Designing a minibinder against a Glaciimonas protein tyrosine phosphatase

The binder covers a surface of loops and neighboring helices on a protein tyrosine phosphatase from an unclassified Glaciimonas. This surface mixes nonpolar side chains, exposed backbone and charged groups. The binder has 84 residues and three helices.

Target sequence: MINTILVLCLGNICRSPMAEGLFKQALPEKKIFSAGITAMVGHPADPFTIEILQQRGIDISEHRGQGLVSWMVSQADLIMTMDIAQKQYVEQKYPSAKGKVFRLGEYANSDIADPYRKDKAAFEQSYTLINAGVEEWVKRLHKIEQPVRPVKKAAHE

Starting binder: GDEYEEMSSDELKKELMRLIVEVAKNEEIIDRFSEELHRLNRRYNEEIKRELGDKAGEPSEELDRMVDEKLRALIRLAERYLSQ

Co-folded model of the target and the binder:
């Protein structure tokens, strides 16, 4: 059972708050949070990230960047990163996290580039990749966590 | 040195991640490095808040320069650990 998902990026203002918002919308019963490897601590999410999510009914105006710390890694059942370098860092710094750290774009075999200081089109491209990754992970979590179908078991008894 | 003054923000971020992954391969130094990385990152974030106040949440050329200055400092820290 996956109850807690940690989403990482470098600064925790562009990509990981976007993914956090999308995961929270899709999985309201789970604990979802995000952090940065070299976070812009205390900063709000990027204005483009806020705007793009607001257009989709997701309000992250209260988000403030936070740094990755060891208790977050321990609490998470699943850790999402934006690229392979972030995954490698987390696994090397926190060896106990091996086996629960994956790229958000894992199933498309893609890294998600940092749109920071670029135009809105770059943020929209990041959104497209992030949303696709979130949808794919959500689909797989639902499949794993679905109850056994009792109708077929009852029919064979 | 000054080679990082010529790099774009994207280049600085890629170089930083490359270097901190390399530091992380050494179990003897990773914990001290991570502590210093966190402290240095925090010091620069506090300086950004001090200089820009409420405007630190808005894009600006001054914020961009201060973020790049932070990235260069974090890179130099990683380089010091790799040269030991």
């Amino acid at each position: 059972m996956i109850n807690t998902i940690l989403v990482l990026c470098l600064g925790n203002i562009c990509r990981s708050p976007m993914a956090e918002g999308l995961f929270k919308q899709a999985l309201p019963e789970k604990k979802i949070f995000s952090a940065g490897i070299t976070a812009m601590v205390g900063h709000p999410a990027d204005p483009f990230t806020i705007e793009i999510l607001q257009q989709r009914g997701i309000d992250i105006s209260e988000h403030r960047g936070q740094g990755l710390v060891s208790w977050m890694v321990s609490q998470a059942d699943l850790i999402m990163t934006m690229d392979i370098a972030q995954k490698q860092y987390v696994e090397q710094k926190y060896p106990s996290a091996k086996g629960k750290v994956f790229r958000l774009g894992e199933y498309a075999n893609s890294d998600i580039a940092d749109p920071y200081r670029k135009d809105k089109a770059a943020f929209e491209q990041s959104y497209t990749l992030i949303n696709a990754g979130v949808e794919e992970w959500v689909k797989r979590l639902h499949k794993i966590e679905q109850p056994v179908r009792p109708v077929k078991k009852a029919a064979h008894e | 040195g000054d080679e990082y003054e010529e790099m774009s923000s994207d280049e600085l971020k890629k170089e930083l991640m490359r270097l901190i992954v390399e530091v992380a391969k050494n179990e003897e130094i990773i914990d001290r490095f991570s502590e210093e990385l966190h402290r240095l990152n925090r010091r620069y974030n506090e300086e950004i808040k001090r200089e820009l106040g409420d405007k630190a949440g808005e894009p600006s050329e001054e914020l961009d320069r201060m973020v790049d200055e932070k990235l260069r400092a974090l890179i130099r820290l990683a380089e010091r650990y790799l040269s030991q």

All structures and outcomes here come from computational prediction, and none has been measured experimentally. Each variant mutates the baseline, the best design so far, and is compared with it.

We begin with A56Y. The binder's Ala56 sits in a loop and makes a backbone hydrogen bond to target His43. Predicted affinity increases greatly, and this variant becomes the baseline. Tyr56 keeps that bond, packs against target Gly42 and His43, and hydrogen-bonds to the backbone of target Val41. The ring and hydroxyl probably help by reaching surface that alanine cannot. Elsewhere, binder Ser34 gains a hydrogen bond to target Tyr89.

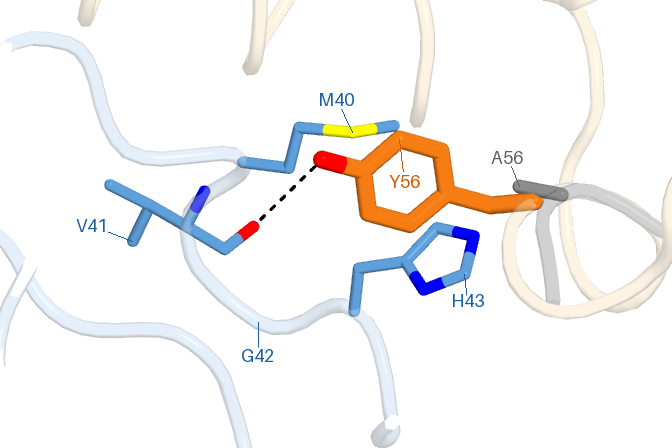
A56Y beside target Met40, Val41, Gly42 and His43, with the old side chain gray, the new one orange and target residues blue. Here and below, any dashes link polar atoms that lie close in one sampled model; a bond that most other predictions lack is treated as absent in the text.

D68R replaces a helix 3 aspartate that forms a salt bridge with target Arg117. The mutation is predicted to weaken binding sharply. Arg68 finds no stable partner, probably because like charges repel. Binder Ser60 and Glu61 pick up Arg117, but helix 1 loses contacts with target Asp114, Arg117 and Lys118.

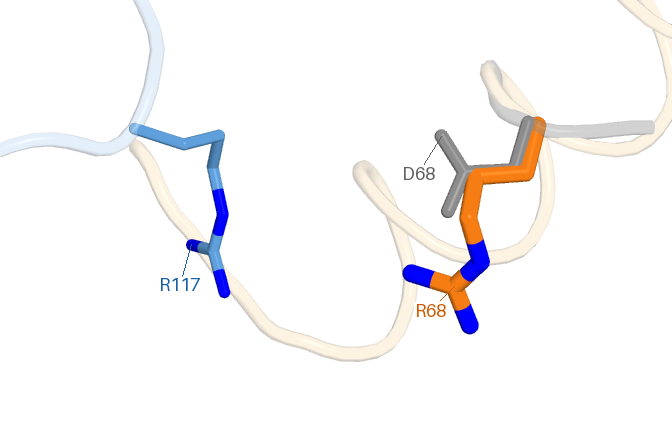
D68R near target Arg117.

The next variant combines I20L, S34I, N41T and V67F. In the baseline, Ile20 rests on target Tyr89, Ser34 contacts target Tyr89 and Lys93, Asn41 contacts target Thr38 and Ala39, and Val67 grazes target Met40, Tyr116 and Arg117. Predicted affinity decreases. Phe67 packs against Met40 and Tyr116, but the hydrogen bonds from positions 34 and 41 vanish. Those losses may outweigh the packing, although no single mutation can be blamed.

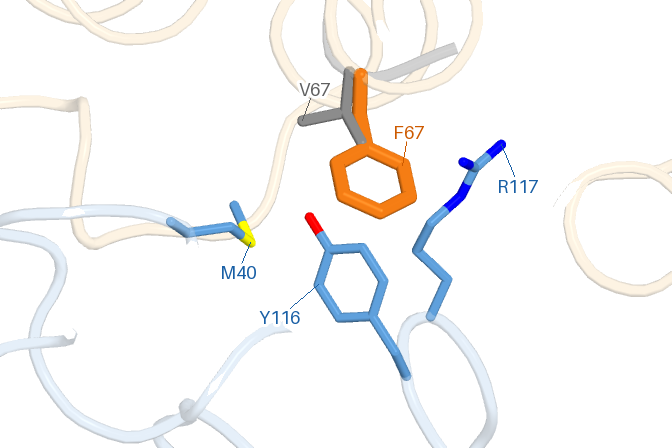
V67F with target Met40, Tyr116 and Arg117.

Now consider M17R, L37Y, D64S and D68I together. The binder's Met17 lies against target Leu10, Ala85 and Gln86, its Leu37 touches target Thr38, and both aspartates pair with target Arg117. Predicted affinity decreases steeply, and the binder cannot be placed reliably. Putting charge in a largely nonpolar patch while removing both acids is a plausible cause.

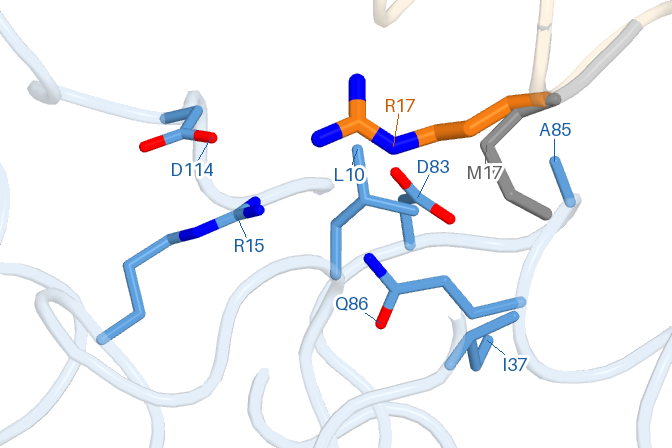
M17R, with the variant laid onto the earlier design's pose, near target Leu10, Ile37, Ala85 and Gln86.

N41E changes the helix 2 asparagine that packs against target Thr38 and hydrogen-bonds to the backbone of target Ala39. Much weaker binding is predicted. Glu41 keeps both contacts, though binder Ser34 loses its bond to target Tyr89. The contacts hardly explain so large a drop; partly burying a negative charge may be costly.

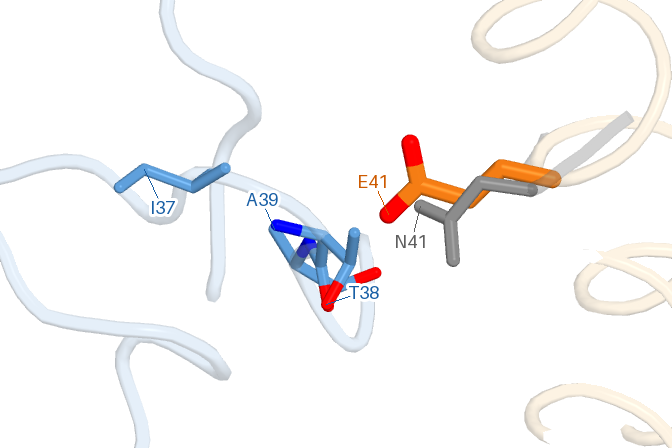
N41E beside target Ile37, Thr38 and Ala39.

M17T shortens the helix 1 methionine lying against target Leu10, Ala85 and Gln86. This is predicted to weaken binding greatly. Thr17 only brushes Leu10 and Ala85, so it probably leaves the patch underfilled.

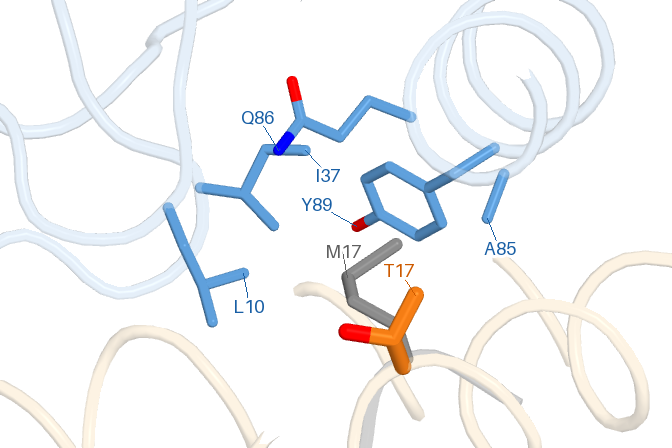
M17T among target Leu10, Ile37, Ala85, Gln86 and Tyr89.

With N41D we return to the asparagine contacting target Thr38 and Ala39. Predicted affinity decreases sharply. Asp41 still touches Thr38 but loses the hydrogen bond. Since both acids fare badly, a neutral amide seems to suit this site.

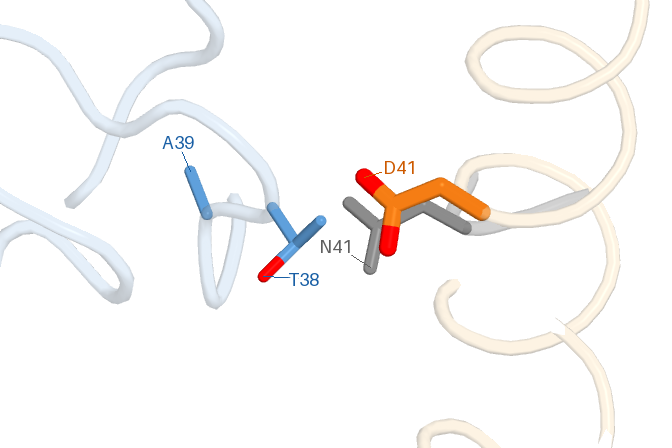
N41D beside target Thr38 and Ala39.

I20W enlarges the helix 1 residue resting on target Tyr89. The result is a large decrease in predicted affinity. No reliable binding arrangement emerges, perhaps because the indole is too bulky here.

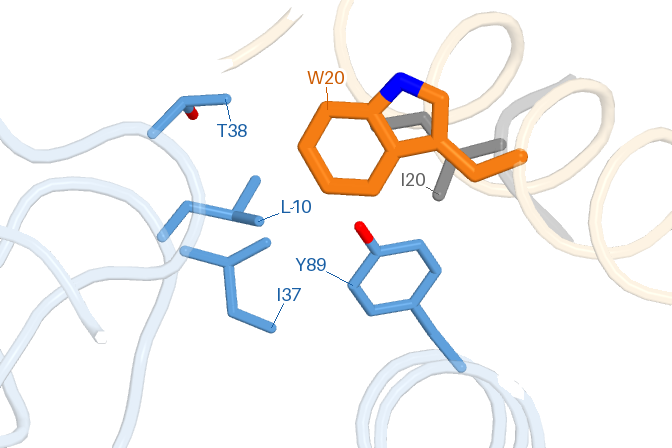
I20W near target Leu10, Ile37, Thr38 and Tyr89.

S34A removes the hydroxyl from a helix 2 serine that hydrogen-bonds to target Tyr89 and touches target Lys93. Binding is predicted to weaken considerably. Ala34 keeps only the Lys93 contact, suggesting that the hydroxyl matters in this baseline.

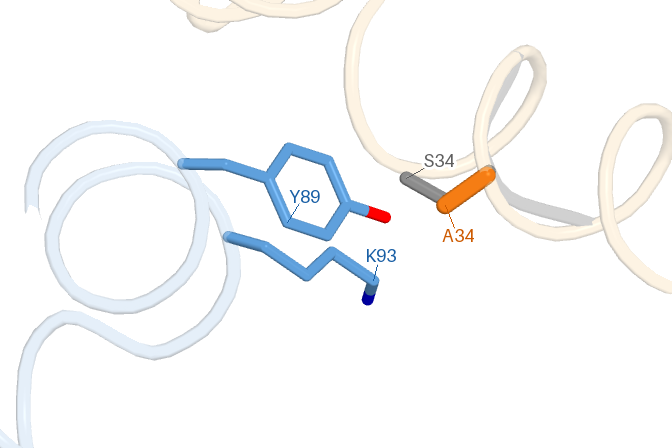
S34A with target Tyr89 and Lys93.

D64H replaces a helix 3 aspartate that both packs against target Arg117 and forms a salt bridge with it. Predicted affinity increases, and the mutation joins the baseline. His64 retains only the packing, so the contacts do not explain the gain. Its ring may lie favorably against the arginine while binder Asp68 supplies the countercharge.

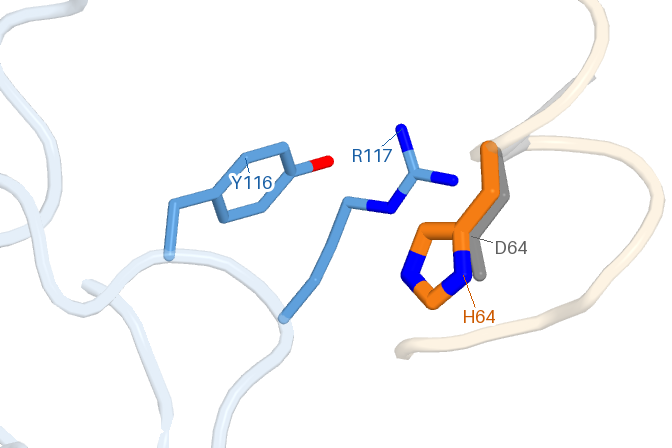
D64H beside target Tyr116 and Arg117.

Next comes I20L alone, at the position resting on target Tyr89. It is predicted to weaken binding. Leu20 still touches Tyr89, and binder Met17, Val21 and Ala24 join it, but binder Ser34 loses its hydrogen bond and binder Asn45 stops packing against target Met40. The altered branching may shift the fit in this background.

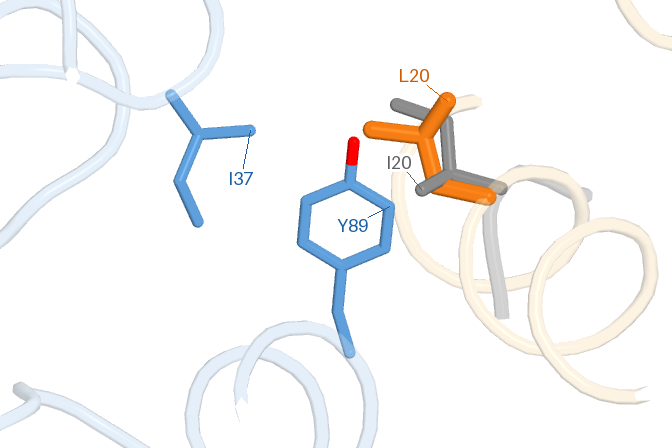
I20L with target Ile37 and Tyr89.

K25M changes a helix 1 lysine that only grazes target Gln92. Predicted affinity decreases substantially. Met25 settles against Gln92, but binder Met17 loses target Ile37, and binder Asn45 loses its packing on target Met40. A gain at the edge may come at the expense of more central contacts.

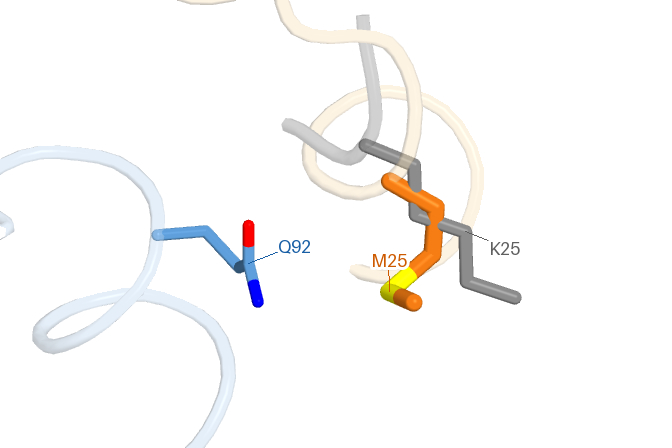
K25M beside target Gln92.

Y56W exchanges the loop tyrosine that contacts target Val41, Gly42 and His43. Here predicted affinity decreases. Trp56 keeps the Gly42 and His43 contacts and adds target Met40, but loses the hydrogen bond to Val41. That bond seems worth more than extra ring area.

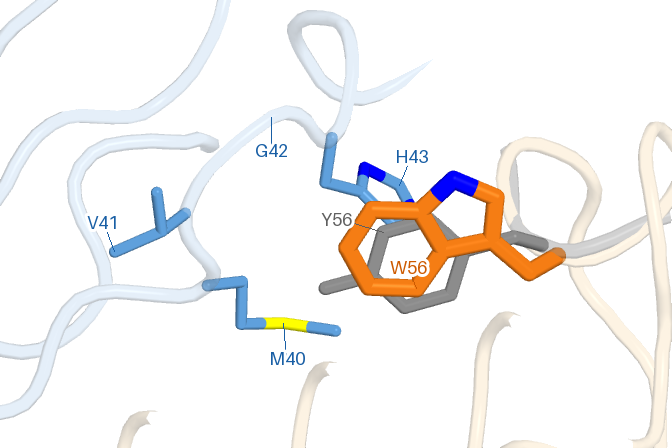
Y56W with target Met40, Val41, Gly42 and His43.

Another variant brings together E6G, K13R, I20L and A24S. Binder Glu6 has no lasting contact, Lys13 touches target Leu10 and pairs with target Asp114, Ile20 rests on target Tyr89, and Ala24 meets target Gln92. The combination is predicted to strengthen binding, and all four mutations enter the baseline. Arg13 keeps Leu10 and the salt bridge while adding packing and a backbone hydrogen bond with target Tyr116. Leu20 and Ser24 touch Tyr89, Gly6 stays free, and binder Leu16 gains target Thr38. Arginine's reach may help, but its effect is not isolated. Notice that I20L and the loss of binder Ser34's hydrogen bond are both tolerated in this setting.

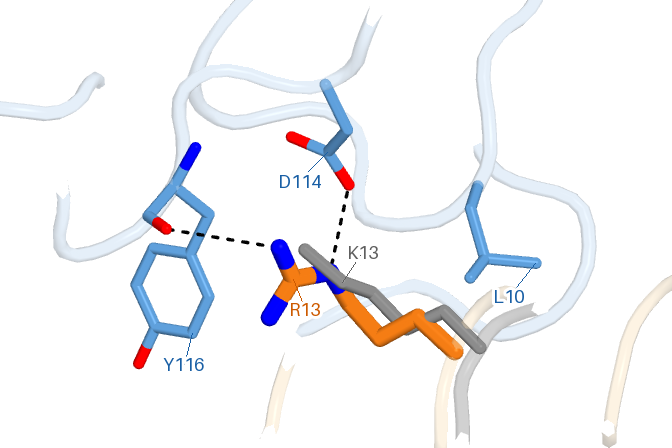
K13R with target Leu10, Asp114 and Tyr116.

We turn to L16F, S24W, N45D and Y56K. Binder Leu16 touches target Thr38, Ser24 touches target Tyr89, Asn45 contacts target Ala39 and Met40, and Tyr56 holds the target loop from Val41 to His43. Together they are predicted to weaken binding greatly. The binder docks differently, with Trp24 against target Tyr107, Trp137, Arg140, Leu141 and Ile144, while the other three new residues lack stable partners. Losing the loop anchors may contribute.

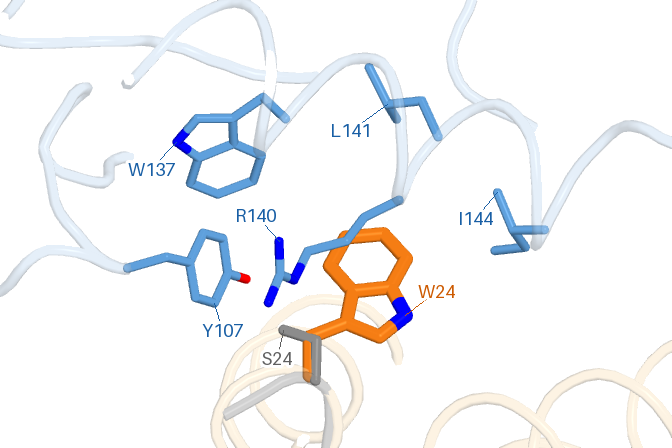
S24W, with the old binder laid onto the new pose, near target Tyr107, Trp137, Arg140, Leu141 and Ile144.

M17W enlarges the methionine that now contacts target Ile37, Ala85, Gln86 and Tyr89. A large decrease in predicted affinity follows. Trp17 keeps these partners and adds target Leu10, but binder Leu16 and Asn45 lose their packing on target Thr38 and Met40. The rigid ring may prop the surfaces apart.

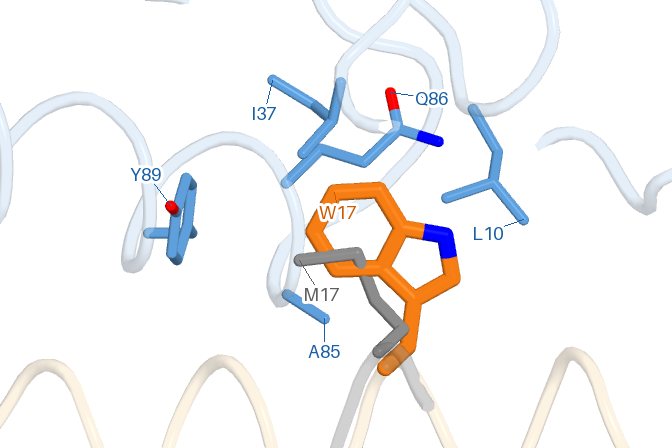
M17W among target Leu10, Ile37, Ala85, Gln86 and Tyr89.

The best design therefore carries E6G, K13R, I20L, A24S, A56Y and D64H. Its interface is modelled with confidence, and its predicted affinity is far above that of the start.

Final binder: GDEYEGMSSDELRKELMRLLVEVSKNEEIIDRFSEELHRLNRRYNEEIKRELGDKYGEPSEELHRMVDEKLRALIRLAERYLSQ

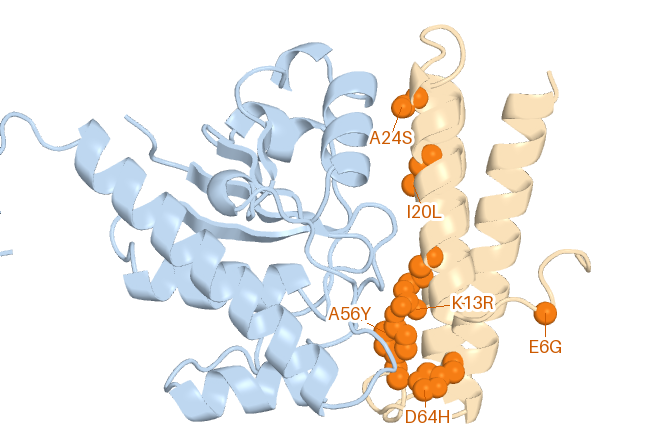
The final complex, with the target pale blue, the binder pale orange and side chains that differ from the start as orange spheres.

Along the target loop from Thr38 to His43, the predictions favor neutral side chains that pack and hydrogen-bond to backbone: tyrosine at binder position 56 and asparagine at 41, supported by Asn45. Around target Ile37, Ala85 and Tyr89, they favor flexible methionine at binder position 17 and a medium aliphatic residue at 20, with the choice of isoleucine or leucine depending on the other mutations. Serine is preferred to alanine at binder position 34.

Around target Asp114 and Arg117, the favored design offers a positive side chain at binder position 13, histidine at 64 and an acid at 68. The predictions advise against acids at binder position 41, arginine at 68, threonine at 17, methionine at 25 and tryptophan at 17, 20 or 56. Extra contact alone is a poor guide, since it can cost packing or hydrogen bonds already in place.